# Nanobody substitutions against bacterial holo-[acyl-carrier-protein] synthase

The nanobody covers a largely helical surface of bacterial holo-[acyl-carrier-protein] synthase, where hydrophobic side chains lie among charged and polar ones, bordered by short loops. All structures and outcomes here are computed, and none is measured in a laboratory.

Target sequence: MKIFLGNDICEIERIGEVFSKYGKKFLTRTFTELEIKYCLSNPNLTAQRLAVRFAVKEAVSKALGVGINKLGWDKGINWKDVEVVRGDNGAVKTRLFNKAKAFEEKLGINEWAVSVSHSRTDALATVIGYSSFPS

Starting nanobody: QVQLVESGGGLVQPGGSLRLSCAASRSISPDSVMGWYRQAPGKERESVASHHPGGYIYYADSVKGRFTISRDNAKNTVYLQMNSLKPEDTAVYYCTTGNFLTREHSWGQGTQVTVSS

Numbering is sequential along each chain, without an antibody numbering scheme. Each mutant is compared with the reference, the best design so far. The first reference is the starting nanobody, which has no reliably modelled binding mode.

## Gly54→Gln/Phe100→Leu

Predicted affinity is much higher, and this mutant becomes the reference. In CDR2, Gln54 hydrogen-bonds to the backbone of target Ser20 and lies against Lys21 and Gly23. In CDR3, Leu100 packs against target Phe19, Ser20 and Thr46. Glutamine offers polar groups that glycine lacks, and leucine may fit better than a rigid ring, but their contributions are not separated.

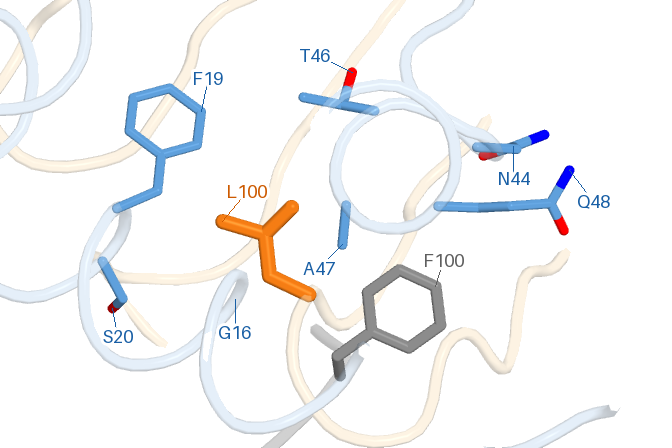
Phe100→Leu near target Phe19, Ser20 and Thr46, with the old side chain gray, the new one orange and target residues blue. Throughout, dashed lines are the polar contacts of just the one model drawn; only those that persist from model to model count as bonds in the text.

## Ser50→Asp/Thr96→Ser/Arg103→Leu

This combination is predicted to be severely damaging, leaving no dependable binding mode. In the reference, Ser50 (CDR2) touches target Pro43 and Thr96 hydrogen-bonds to target Asn44. Arg103 (CDR3) packs against target Ile12 and Arg120 and hydrogen-bonds to the latter's backbone. A leucine side chain cannot donate such a bond, though any of the substitutions could be responsible.

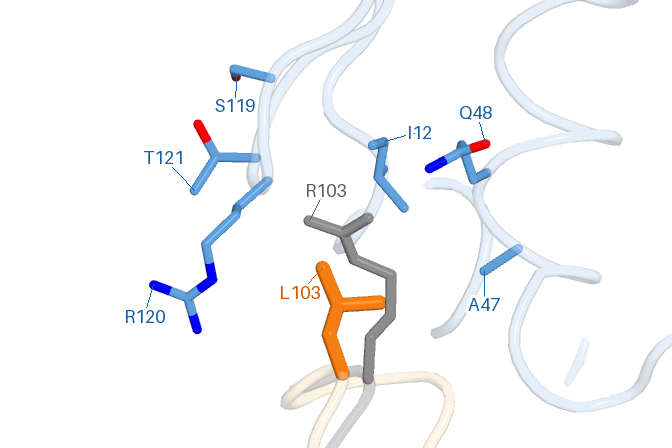
Arg103→Leu near target Ile12 and Arg120.

## Gln54→Ala/Leu100→Phe

Predicted affinity is far lower, and the complex becomes uncertain. Alanine lacks the amide that can reach the target's Ser20 backbone, while phenylalanine restores the starting ring in place of the leucine beside target Phe19. Either could explain the loss.

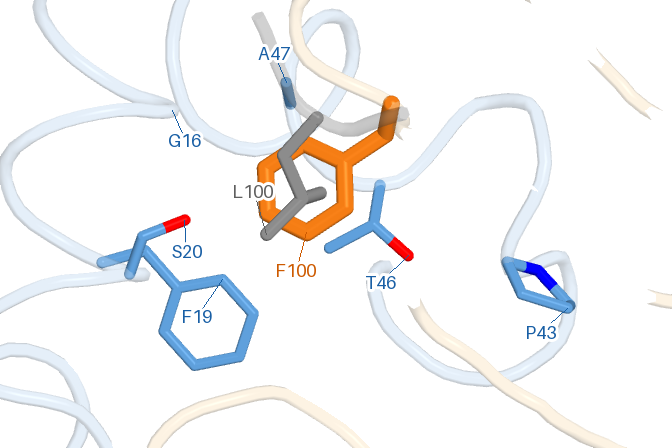
Leu100→Phe near target Phe19, Ser20 and Thr46.

## Leu100→Pro

Proline alone is predicted to be highly damaging, with no clear placement on the target. Its compact ring probably cannot reproduce leucine's packing against target Phe19, Ser20 and Thr46, and it may also distort CDR3.

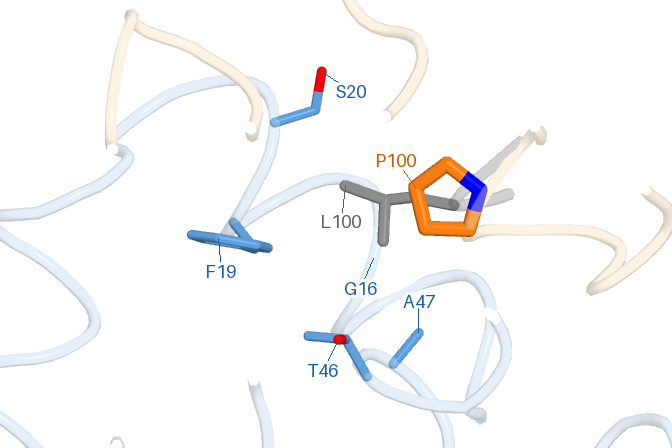
Leu100→Pro near target Phe19 and Thr46.

## Gly35→Asp/Leu100→Asn

Predicted affinity falls sharply, and no reliable complex emerges. Asparagine resembles leucine in size but offers a polar amide to the target's hydrophobic Phe19. Gly35, in CDR1, has no consistent target contact, so aspartate there might instead disturb the nanobody's fold.

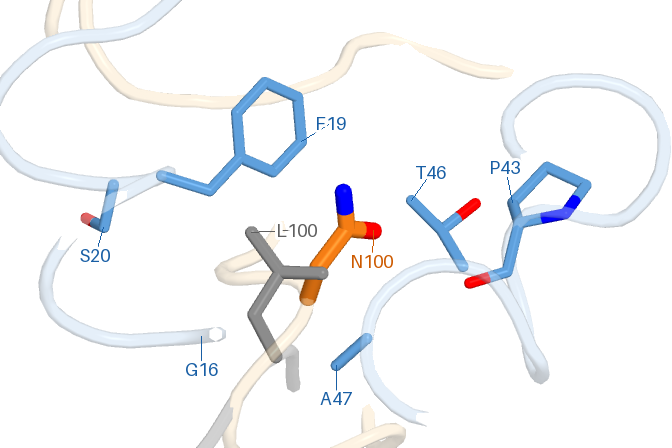
Leu100→Asn near target Phe19 and Thr46.

## Tyr58→Glu/Leu100→Val/Thr102→Ile

Together these are predicted to be very damaging, and the binding mode is unresolved. Glutamate replaces a CDR2 ring that rests on target Leu40 and Ser41, and valine may be too short to reach target Phe19. Binder Thr102 has no persistent contact to lose.

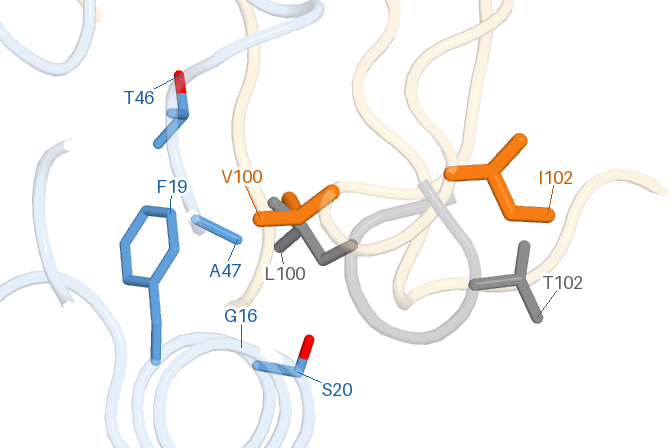
Leu100→Val and Thr102→Ile, with target Phe19, Ser20 and Thr46.

## Pro53→Ser/Leu100→Trp

Predicted affinity is much lower, with no trustworthy orientation. Pro53 touches target Ser20 in the reference and may stiffen CDR2, a role serine would fill poorly. Tryptophan may be too bulky for leucine's place beside target Phe19.

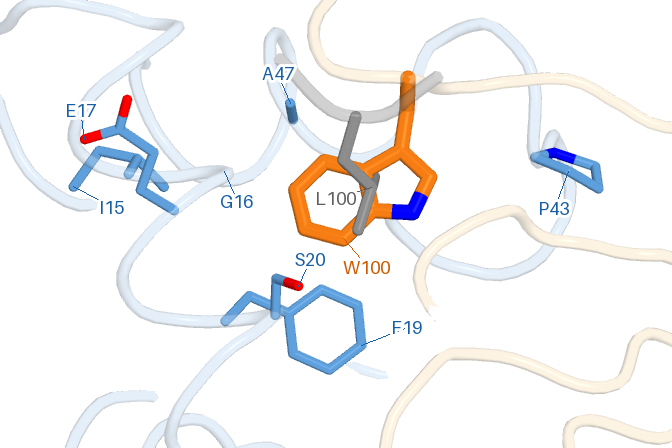
Leu100→Trp near target Gly16, Phe19 and Ser20.

## Ser50→His/Leu101→Tyr

The pair is predicted to be strongly damaging, leaving the complex undefined. Both substitutions introduce rings where smaller residues already meet the target: Ser50 at target Pro43, and Leu101 (CDR3) along the helix carrying Glu13, Gly16 and Glu17. Crowding at either site is plausible.

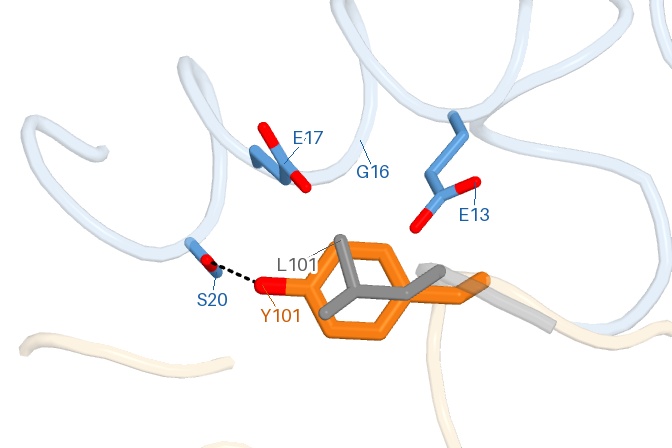
Leu101→Tyr near target Glu13, Gly16 and Glu17.

## Pro53→Leu/Leu101→Ile/Arg103→Lys

Predicted affinity drops steeply and the docking becomes unreliable, although two substitutions are conservative. Lysine keeps the charge but may miss the target's Arg120 backbone, isoleucine branches differently against the target helix, and losing proline may loosen CDR2. The cause cannot be isolated.

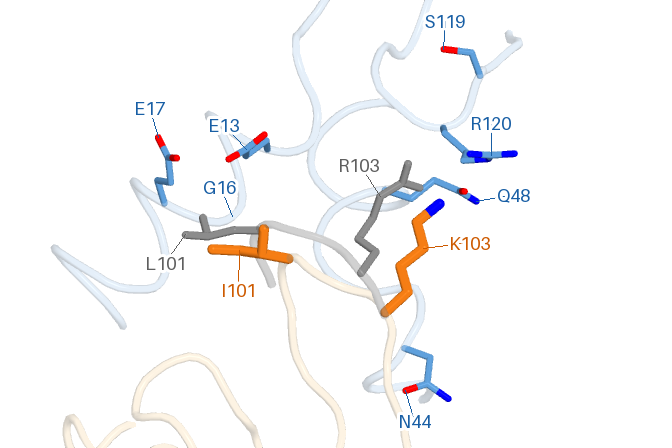
Arg103→Lys and Leu101→Ile, with target Glu13, Glu17 and Arg120.

## Leu101→His/Arg103→Ile

Predicted affinity is lower, though a complex is still modelled. His101 retains target Glu17 but loses Glu13 and Gly16. Ile103 still touches target Arg120, without the backbone hydrogen bond or the Ile12 contact. Binder His52 gains packing on target Pro43, apparently too little to compensate.

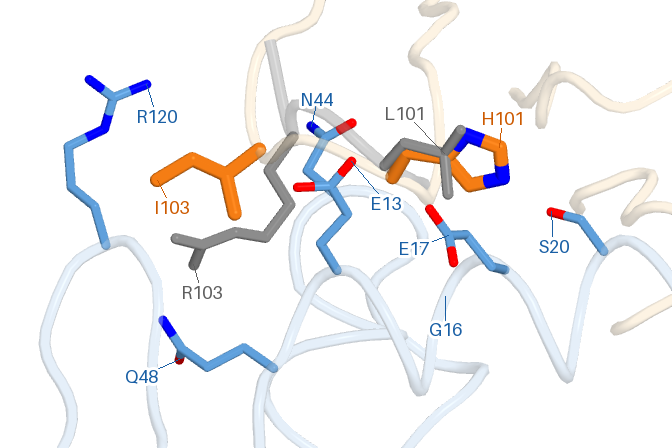
Arg103→Ile and Leu101→His, with target Glu13, Glu17 and Arg120.

## Tyr56→His/Thr96→His/Gly98→Asn

A large loss of affinity is predicted, with no convincing binding mode. Tyr56, in CDR2, spans target Lys24, Leu27, Ile36 and Leu40, a mostly hydrophobic patch that the smaller, more polar histidine may cover poorly. The other substitutions add bulk near target Asn44, which Thr96 hydrogen-bonds to and Gly98 only grazes.

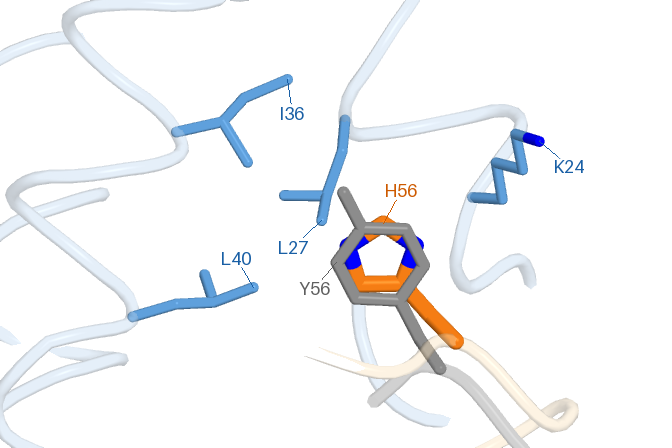
Tyr56→His near target Lys24, Leu27, Ile36 and Leu40.

## Gln54→Thr/Leu100→Asn

This mutant is predicted to be heavily damaging, and its position on the target is uncertain. Threonine can form hydrogen bonds but may not reach the target's Ser20 backbone. Asparagine again replaces hydrophobic packing against target Phe19 with a polar group.

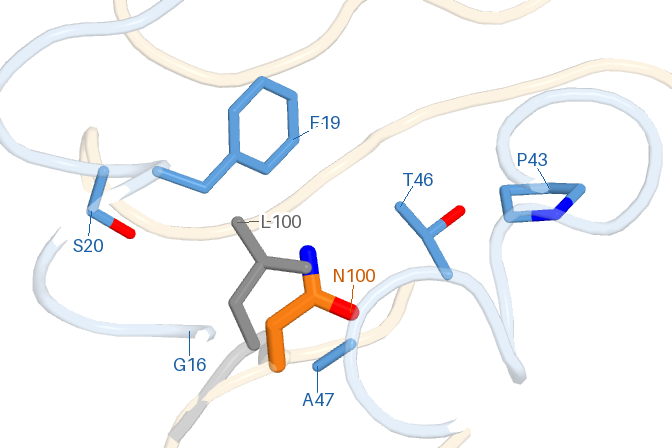
Leu100→Asn near target Phe19, Ser20 and Thr46.

## His52→Tyr

Tyrosine is predicted to be highly advantageous, and the mutant becomes the reference. This CDR2 ring keeps histidine's contacts with target Phe19, Leu40 and Thr46, adds Pro43, and hydrogen-bonds to Thr46 and the Leu40 backbone. It probably fills the site more completely.

Elsewhere, binder Asp31 gains packing on target Ser20. Binder Ser47 loses its hydrogen bond to the target's Ser41 backbone, while Ser50 and Arg103 stop packing on target Pro43 and Arg120, respectively.

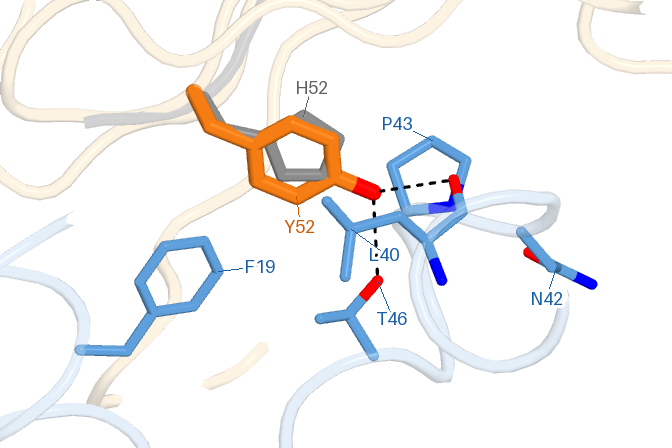
His52→Tyr among target Phe19, Leu40, Pro43 and Thr46.

## Tyr56→Trp/Arg103→Asp

Predicted affinity is far lower. Trp56 keeps tyrosine's contacts and adds target Thr28, so its contacts do not explain the decline. Asp103 loses target Ile12 and the backbone hydrogen bond, merely brushing Arg120, and binder Leu101 loses target Glu13. A weakened CDR3 grip is the likelier cause, though tryptophan is not tested alone.

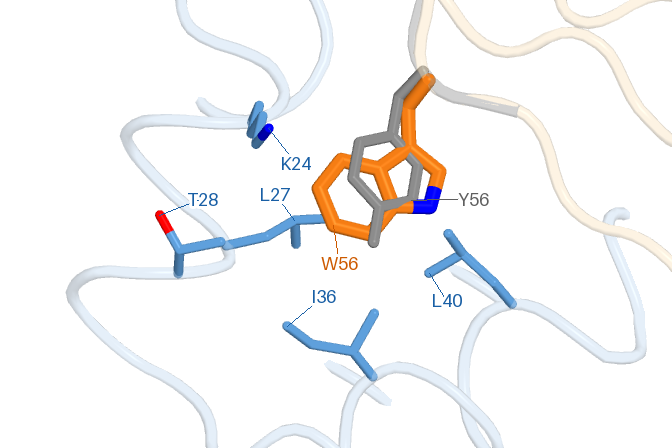
Tyr56→Trp near target Leu27, Thr28, Ile36 and Leu40.

## Asp31→Tyr/Tyr52→Phe/Leu101→Val

Predicted affinity is higher, and all three substitutions are carried forward. Phe52 still packs against target Phe19, Leu40, Pro43 and Thr46, but lacks tyrosine's hydrogen bonds, suggesting that the ring matters more than the hydroxyl. Tyr31, in CDR1, rests on target Ser20 without aspartate's hydrogen bond. Val101 keeps leucine's contacts. The gain has no evident source in these contacts and cannot be assigned to one substitution.

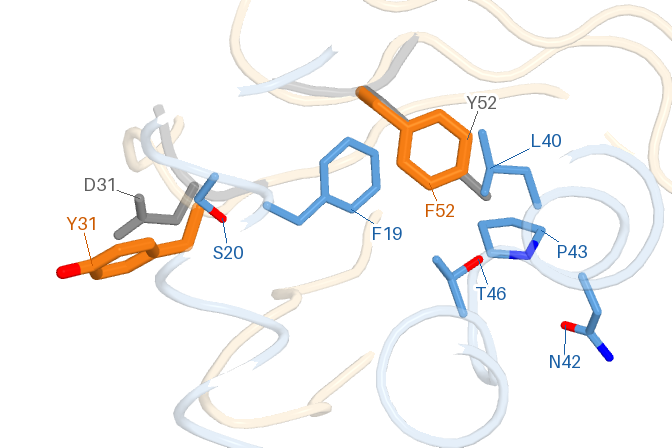
Tyr52→Phe and Asp31→Tyr, with target Phe19, Ser20, Leu40 and Pro43.

## The resulting design

The best design carries Asp31→Tyr/His52→Phe/Gly54→Gln/Phe100→Leu/Leu101→Val. Its interface is confidently modelled, and its predicted affinity is far above that of the starting nanobody.

Final nanobody: QVQLVESGGGLVQPGGSLRLSCAASRSISPYSVMGWYRQAPGKERESVASHFPQGYIYYADSVKGRFTISRDNAKNTVYLQMNSLKPEDTAVYYCTTGNLVTREHSWGQGTQVTVSS

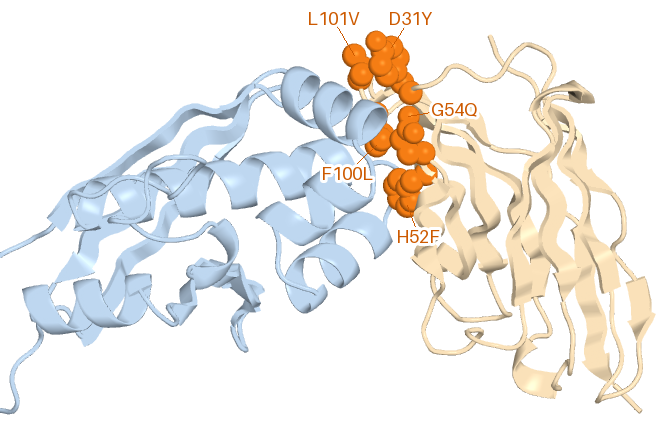
The final complex, with the target pale blue, the nanobody pale orange and side chains that differ from the start as orange spheres.

## What the target wants from a binder

The predictions favor hydrophobic packing around target Phe19, Leu40 and Thr46, supplied by phenylalanine or tyrosine at binder position 52 and leucine at 100. Beside these, Tyr56 covers target Leu27 and Ile36, Tyr58 rests on Leu40, and valine or leucine at 101 lies against Gly16.

At the edges, they favor long polar side chains that reach the target backbone: Gln54 to Ser20 and Arg103 to Arg120. The framework also contributes, with Tyr37 hydrogen-bonding to target Asn42 and Asp61 forming a salt bridge with target Lys37, although neither is varied.

The predictions disfavor proline at binder position 100. Less certainly, because these substitutions occur only in combinations, they argue against aromatic, polar or shorter residues at 100, rings at 101, shortening Gln54, and replacing Pro53 or Arg103.